# Nanobody design against the copper chaperone PCu(A)C

Target, PCu(A)C from the Bacteroidota/Chlorobiota group: MAPSTPEVAELTATITDDAFVVDGAWARVGMQGGMSAAYFTISNGLDQDDVLLGATSSVAQATEVHETYDAGEGMMGMRERESLPIAANSLTEFRQGGLHVMFLRLTEELSEGDEVQFTLEFENAGDVTVTAPVRMR

Starting nanobody, numbered sequentially along the chain: QVQLQESGGGLVQPGGSLRLSCAASGTIISDDVMGWYRQAPGKERELVASILTADYTEYAESVEGRFTISRDNVKNTLYLQMNSLKPEDTAMYYCRDADYGSWGQGTQVTVSS

The predicted pose of the binder on its target:
Amino acid sequence: MAPSTPEVAELTATITDDAFVVDGAWARVGMQGGMSAAYFTISNGLDQDDVLLGATSSVAQATEVHETYDAGEGMMGMRERESLPIAANSLTEFRQGGLHVMFLRLTEELSEGDEVQFTLEFENAGDVTVTAPVRMR
Amino acid sequence: QVQLQESGGGLVQPGGSLRLSCAASGTIISDDVMGWYRQAPGKERELVASILTADYTEYAESVEGRFTISRDNVKNTLYLQMNSLKPEDTAMYYCRDADYGSWGQGTQVTVSS
Repeated sequence: MAPSTPEVAELTATITDDAFVVDGAWARVGMQGGMSAAYFTISNGLDQDDVLLGATSSVAQATEVHETYDAGEGMMGMRERESLPIAANSLTEFRQGGLHVMFLRLTEELSEGDEVQFTLEFENAGDVTVTAPVRMR
Repeated sequence: QVQLQESGGGLVQPGGSLRLSCAASGTIISDDVMGWYRQAPGKERELVASILTADYTEYAESVEGRFTISRDNVKNTLYLQMNSLKPEDTAMYYCRDADYGSWGQGTQVTVSS
């Protein structure tokens, strides 16, 4: 098996037919001037491939798509993804230990019970604005 | 109940080094968002370093290249290695666990010529 992509489909997300949806979003707590991350699932229920080109948010000076991956021999690697293919009729999971959105140099503190807003930029679906509750891990 | 206890502060000459420790109890900090803050007399408390994972660390511009945040998951302890210390680094240093909103009591660092 080549498990370099979604490992465990948790029980929550399904593809929504004929729609492009970002679902199940949440974000980590974070300190002003520090970092946080967001997690979610992208459901591409369309018959057209798409590409995630990046992310933006007013809560951070920089917002980037990152991936934790298995670098072999029990080691984990990390890298920024300047783009990410989103296949037609697929689910793409952003989860702890995998794909995630990084918020760098937060402009405000993010505390449990807050909400954050960020925008995902897709080649075909356009801008998708997501509101995510802030949680402890 | 999360408790954080800082140590390692002291008096040091300019150019010297100190390593601050923050021993944590009541939680395992390995996956927590942690940071070091400092507060000099008459100044607001400021974040100087933060860590999400070993590969995701951020620093205030004034300390970048001189300070290194890290943690030892076996000892459940957060560290701040401070090199090339300057008089303007003089402050009370505080550890924070943002997941729980917890603060330590602080440890004083004094850099004097």

All structures and effects on binding here come from a prediction model, so they are presumably reasonable estimates, but none has been measured.

Round 1. D32S/Y59F ranks far worse than the starting design. Asp32 in the binder's CDR1 forms a salt bridge with the target's Arg137, which neutral serine cannot reproduce. Tyr59 in CDR2 hydrogen-bonds to the target's Arg105 through its backbone, so the effect of removing its hydroxyl is less obvious. The variant has no reliable placement on the target, and the two swaps cannot be judged separately. The starting design remains the current lead.

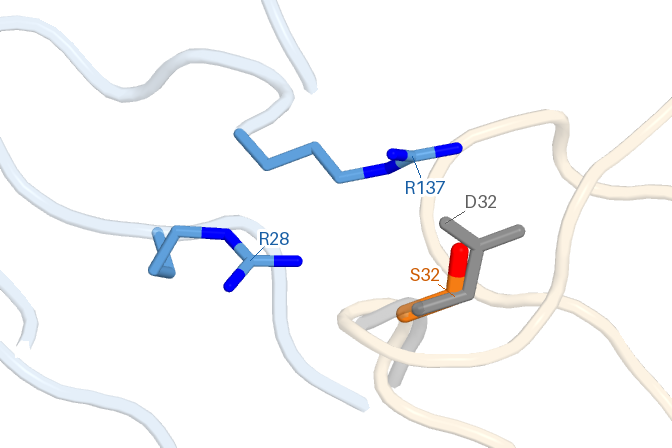
D32S laid onto the earlier design's pose near the target's Arg28 and Arg137, with the old side chain gray, the new one orange and target residues blue. Each close-up shows one of several predicted models, with close polar atoms joined by dashes; the text follows the consensus of the predictions, so the two can differ.

Round 2. D31N/D99Y is computed to be strongly unfavorable. The binder's Asp31 makes a backbone hydrogen bond to the target's Arg28 and rests against Arg137. Asp99 in CDR3 pairs with that same Arg28 in a salt bridge, touches the target's Val29 and hydrogen-bonds to the backbone of Arg137. Both swaps remove negative charge beside these arginines, which may be why no convincing complex emerges.

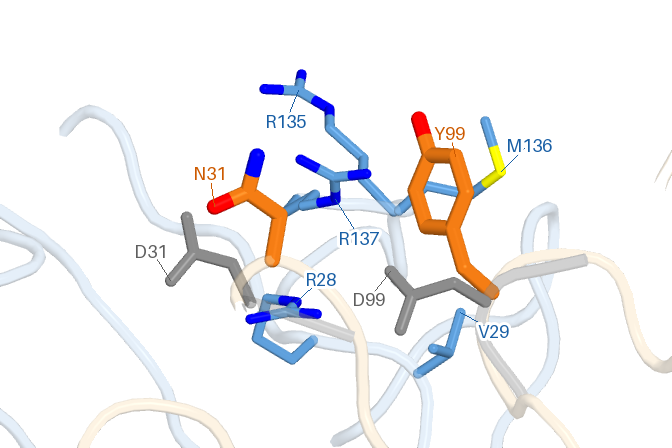
D31N/D99Y laid onto the earlier design's pose, with the target's Arg28, Val29, Arg135, Met136 and Arg137.

Round 3. I51P is expected to hurt badly. Ile51 in the binder's CDR2 only grazes the target's Met35, so lost contact hardly explains why the variant finds no dependable binding position. Proline lacks a backbone NH and restricts the chain, and it may distort the stretch that presents the neighboring Leu52 to the target.

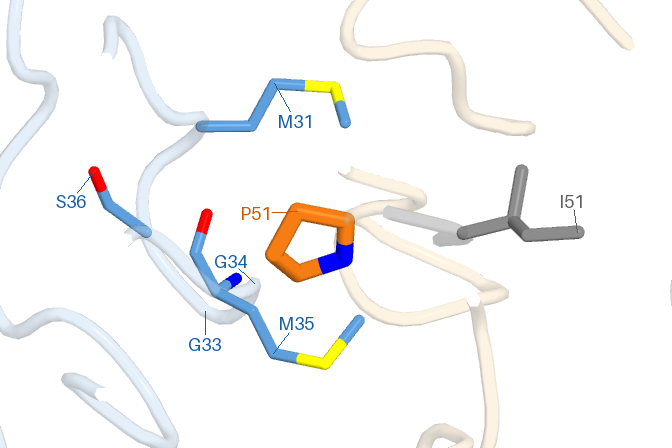
I51P laid onto the earlier design's pose, with the target's Met31, Gly33, Gly34, Met35 and Ser36.

Round 4. D31W/R96Y also ranks much worse. Tryptophan puts a bulky neutral ring where the binder's Asp31 lies against the target's Arg28 and Arg137. In CDR3, tyrosine removes the positive charge that lets Arg96 form a salt bridge with the target's Glu109. The placement of the variant is uncertain, and either change could be responsible.

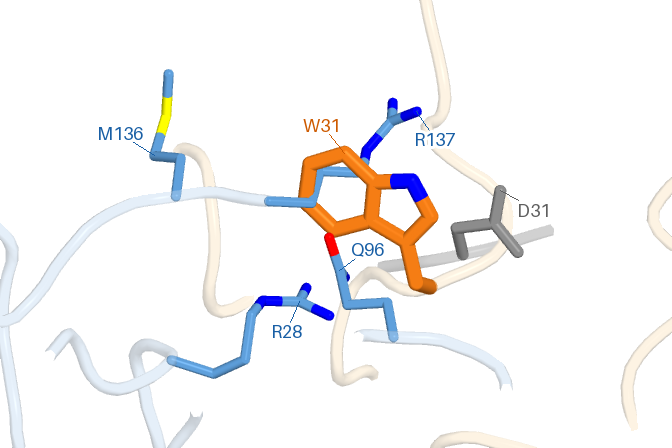
D31W laid onto the earlier design's pose, with the target's Arg28, Gln96, Met136 and Arg137.

Round 5. For G35S/Y59L, the computed effect is highly unfavorable. The binder's Gly35 just brushes the target's Met31, and Tyr59 meets the target's Arg105 only through its backbone. Neither contact explains why no trustworthy complex is found. Adding a side chain at a glycine could disturb the nanobody's own packing, but that is a guess. The starting design is still the current lead.

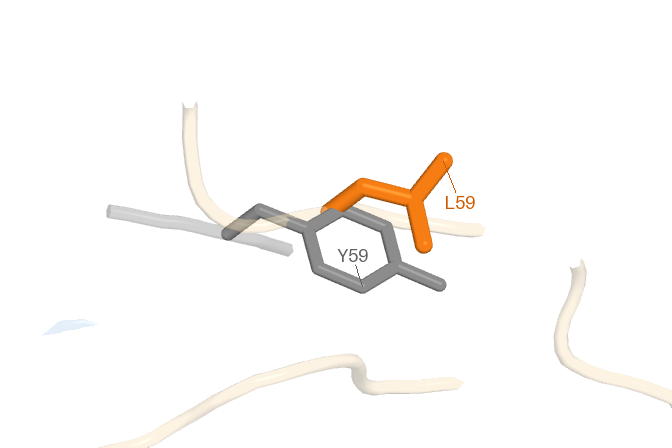
Y59L in close-up, with no target residue near enough to be drawn.

Round 6. L52F ranks far better. Leu52 in the binder's CDR2 touches only the target's Met102, whereas Phe52 keeps that contact and extends to Arg28, Met35, Ser36 and Ala37. A broad aromatic ring suits flexible methionine side chains, and it probably covers a stretch of the target's strands that leucine leaves open. Nearby, the binder's Val33 gains contact with Arg28.

The contacts around the target's Arg137 rearrange. The binder's Asp99 gains a salt bridge to it while losing a hydrogen bond to its backbone, and Thr27's hydrogen bond and Asp31's packing there disappear. The L52F variant becomes the current lead.

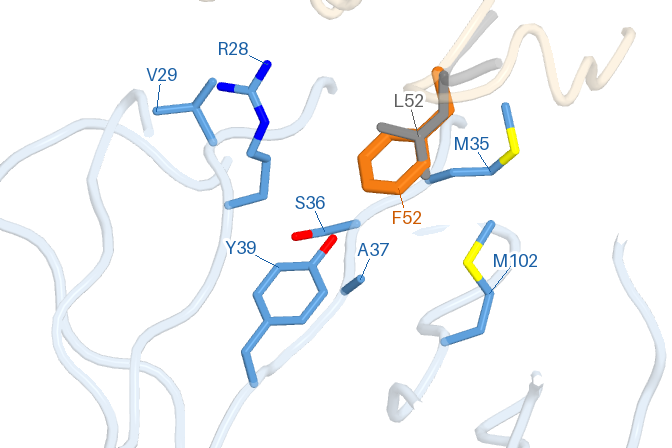
L52F with the target's Arg28, Val29, Met35, Ser36, Ala37, Tyr39 and Met102.

Round 7. V33I/Y59R is expected to help. In CDR1, Ile33 lies against the target's Arg28 as Val33 does, with one more carbon to offer. Arg59 has no consistent target contact, so the backbone hydrogen bond from Tyr59 to the target's Arg105 is lost. The binder's Glu58 also gives up its packing and backbone-directed hydrogen bond with Arg105, and Asp99 loses its salt bridge to the target's Arg137. These contacts do not explain the gain, and neither swap can take the credit alone. Both join Phe52 in the current lead.

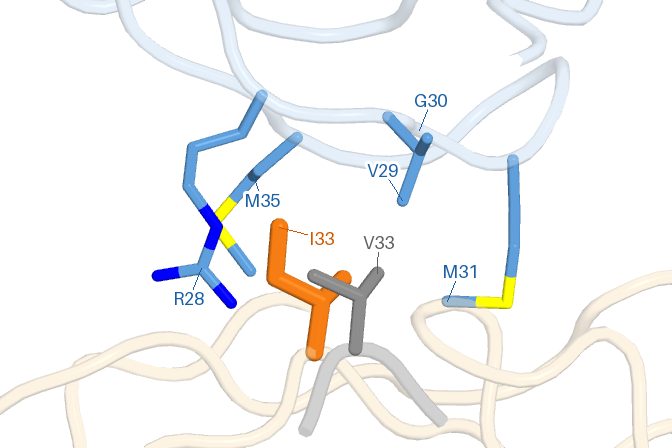
V33I with the target's Arg28, Val29, Gly30, Met31 and Met35.

Round 8. F52L/A98V ranks far below the current lead. In the lead, the binder's Phe52 covers the target's Met35, Ser36, Ala37, Met78 and Met102, while Ala98 in CDR3 sits against the target's Met31. The swaps remove the ring at the first site and add a branched side chain at the second, and the variant cannot be placed with confidence. Loss of the ring is a plausible cause given round 6, though valine may contribute.

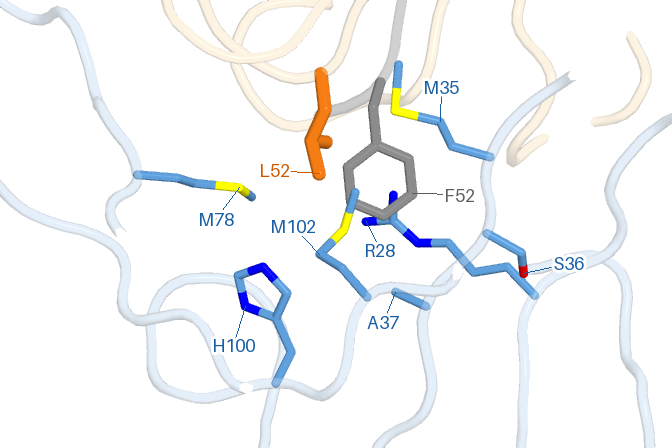
F52L with the target's Arg28, Met35, Ser36, Ala37, Met78, His100 and Met102.

Round 9. F52L/A54P is computed to be very unfavorable. Leu52 holds on to the target's Met35 and Met102 but loses Ser36, Ala37 and Met78. Farther along CDR2, Ala54 touches the target's Met76, whereas Pro54 touches Met78 instead. The reduced coverage at position 52 could account for the drop, leaving proline's share unknown.

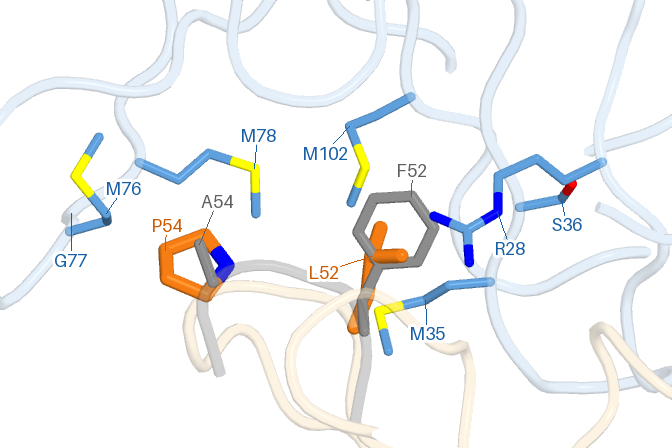
F52L/A54P with the target's Arg28, Met35, Ser36, Met76, Gly77, Met78 and Met102.

Round 10. A98I ranks worse. Ile98 keeps alanine's contact with the target's Met31 and adds Gly30, while the binder's Ala54 picks up the target's Gly77 and Met78. More contact therefore does not guarantee a better design. A larger, branched side chain may crowd this target loop or shift the nanobody slightly, although the contacts themselves show no clear defect. Ala98 stays.

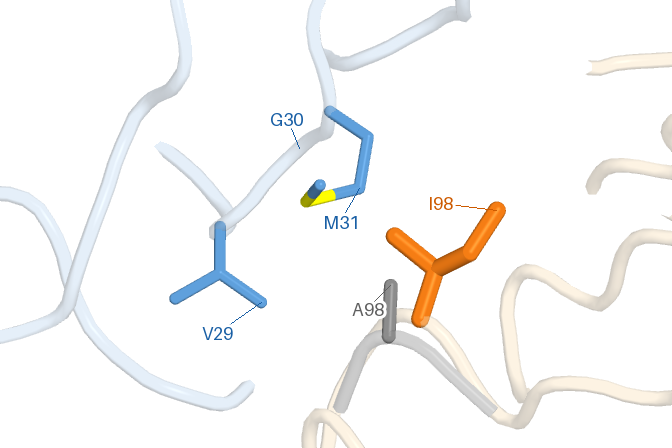
A98I with the target's Val29, Gly30 and Met31.

Round 11. On its own, F52L is expected to hurt considerably. Leu52 again reaches the target's Met35 and Met102 but not Ser36, Ala37 or Met78. New contacts from the binder's Ala54 to the target's Met78, and from Glu58 to the target's Leu104, do not compensate. This isolates the value of phenylalanine and suggests that losing it could be enough to explain rounds 8 and 9.

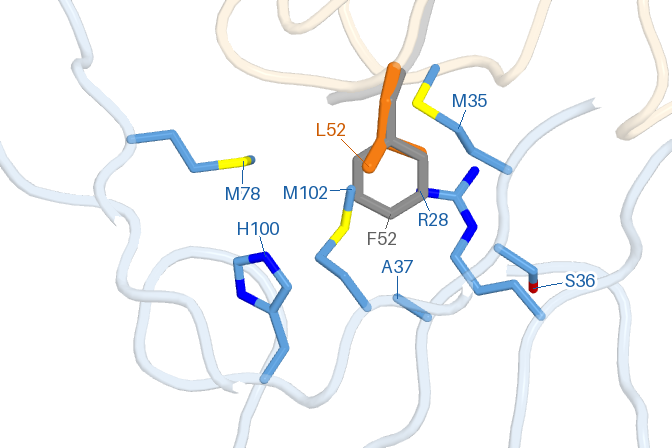
F52L with the target's Arg28, Met35, Ser36, Ala37, Met78, His100 and Met102.

Round 12. A54P/A98V ranks much worse, even with Phe52 in place. Pro54 keeps alanine's contact with the target's Met76 and adds Thr68 and Met78. Val98 leaves the target's Met31 for Val29 and Gly30. That shift fits the idea from round 10 that branched side chains sit poorly at position 98, but proline may also strain CDR2. Neither swap is kept.

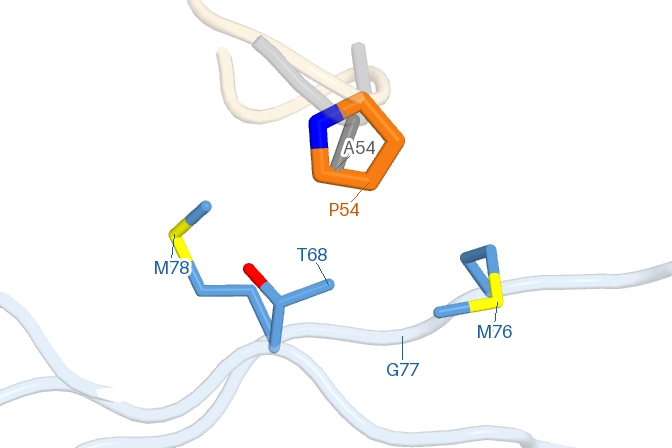
A54P with the target's Thr68, Met76, Gly77 and Met78.

Round 13. E58D/D99E is computed to be favorable. Both swaps preserve negative charge and alter reach. In CDR2, the shorter Asp58 retains Glu58's packing against the target's Met35 and its salt bridge with Arg105. In CDR3, the longer Glu99 keeps the salt bridge to the target's Arg28, and it now also lies against Met136 and Arg137 and hydrogen-bonds to the backbone of Arg137.

The binder's Asp31 and Arg59 gain backbone hydrogen bonds to the target's Arg137 and Arg105 respectively, while framework Leu47 loses touch with the target's Met31. Glutamate's extra reach is a plausible source of the gain, but the two swaps are not separated here. Both enter the current lead.

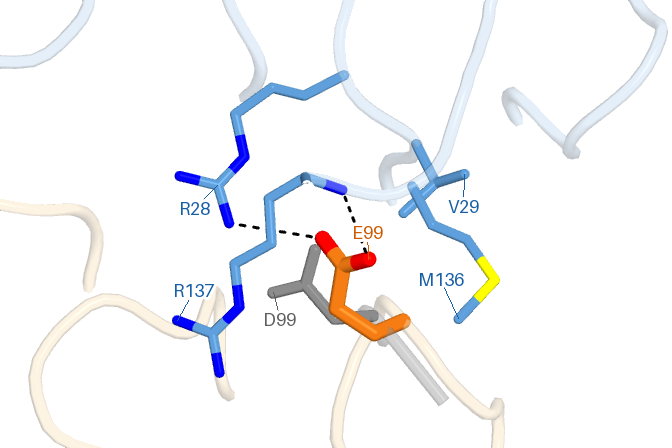
D99E with the target's Arg28, Val29, Met136 and Arg137.

Round 14. D32Y/S50D is expected to hurt substantially. Tyr32 rests against the target's Arg137 as Asp32 does, but without a complementary charge. Ser50 in CDR2 lightly touches the target's Gly34 and Met35, whereas Asp50 presses against Met35 and hydrogen-bonds to its backbone. Placing a carboxylate beside this nonpolar side chain may cost more in lost hydration than the bond returns. The binder also loses Asp31's backbone bond to Arg137, Glu99's packing on that residue and Phe52's contact with the target's Ser36. Either swap could drive the decline.

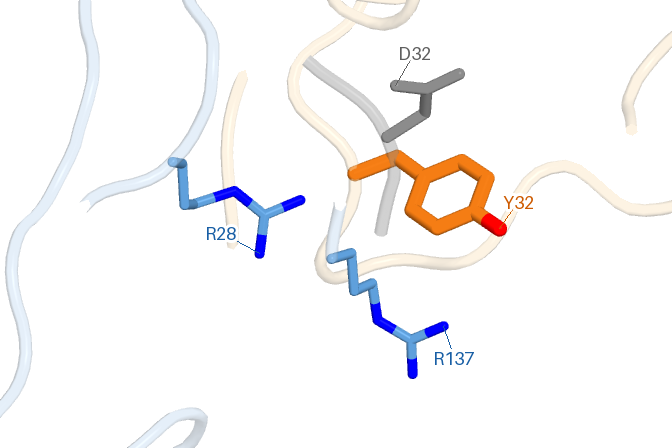
D32Y with the target's Arg28 and Arg137.

Round 15. F52L/E99D ranks worse than the current lead. This time Leu52 keeps the target's Met35, Ser36, Met78 and Met102, losing only Ala37, which may be why the drop is milder than in round 11. Asp99 retains its interactions with the target's Arg28 and Arg137 but no longer reaches Met136. The binder's Asp31 loses its backbone bond to Arg137, and Leu47 regains the target's Met31. Because leucine is already unfavorable alone, this pair does not establish that glutamate beats aspartate at position 99.

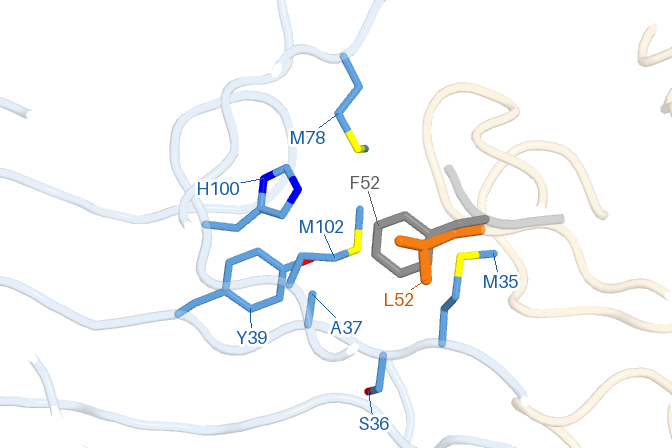
F52L with the target's Met35, Ser36, Ala37, Tyr39, Met78, His100 and Met102.

Round 16. F52Y is computed to be unfavorable. Tyr52 keeps the ring's contacts with the target's Met35, Ala37, Met78 and Met102, and its hydroxyl forms a hydrogen bond to the target's Tyr39. However, it loses Ser36, and the binder's Tyr100 comes away from the target's Met136. Accommodating the hydroxyl may move the ring and the surrounding interface enough to outweigh the new bond. Phe52 stays.

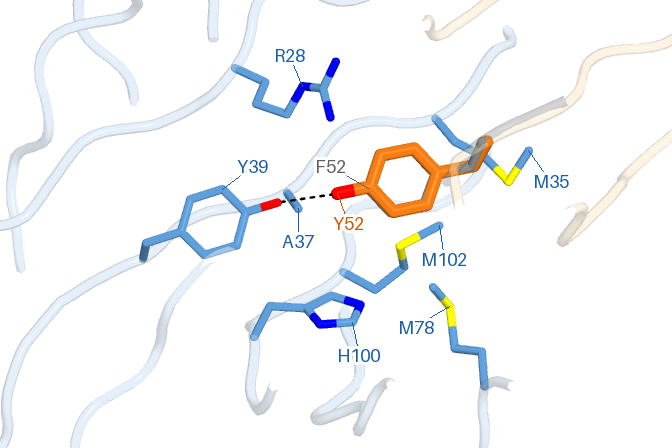
F52Y with the target's Arg28, Met35, Ala37, Tyr39, Met78, His100 and Met102.

The best design is the lead from round 13, carrying V33I/L52F/E58D/Y59R/D99E. It ranks far better than the starting nanobody, and its interface is predicted with confidence.

Final sequence: QVQLQESGGGLVQPGGSLRLSCAASGTIISDDIMGWYRQAPGKERELVASIFTADYTDRAESVEGRFTISRDNVKNTLYLQMNSLKPEDTAMYYCRDAEYGSWGQGTQVTVSS

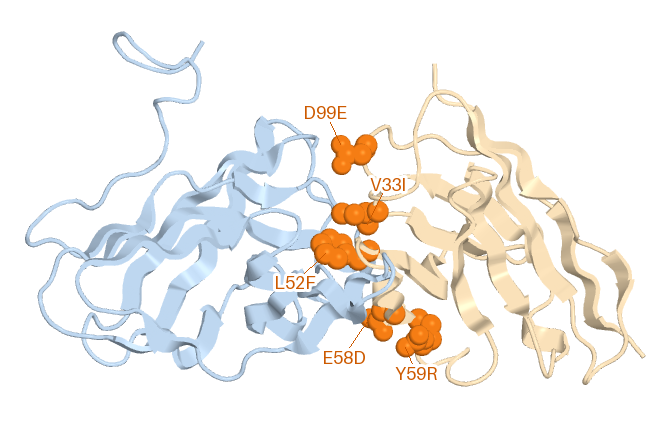
The whole final complex, with the target pale blue, the binder pale orange and the side chains that differ from the start shown as orange spheres.

The predictions favor a binder that covers the target's methionine-rich surface with nonpolar side chains and meets its arginines with acidic ones. The clearest preference is phenylalanine at binder position 52, spanning the target's Met35, Ser36, Ala37, Met78 and Met102. Both leucine and tyrosine rank lower there. The binder's Tyr56, which is never varied, shares much of this patch and also touches the target's His66. Alanine is the preferred residue tried at position 98, against the target's Met31.

Around that patch, the modelled salt bridges join the binder's Glu99 to the target's Arg28, Asp58 to Arg105, and Arg96 to Glu109. In CDR1, Asp31, Asp32 and Ile33 lie along the target's Arg28 and Arg137. The predictions favor keeping these charges, although they are only ever changed in paired swaps. Ile33 and Arg59 are likewise supported only together, as are Asp58 and Glu99.

Single swaps argue against proline at binder position 51 and isoleucine at 98. Paired swaps suggest caution with valine at 98, proline at 54, aspartate at 50 and neutral replacements for the charged residues. An added contact or hydrogen bond is not enough by itself, since several variants gain one and still rank worse.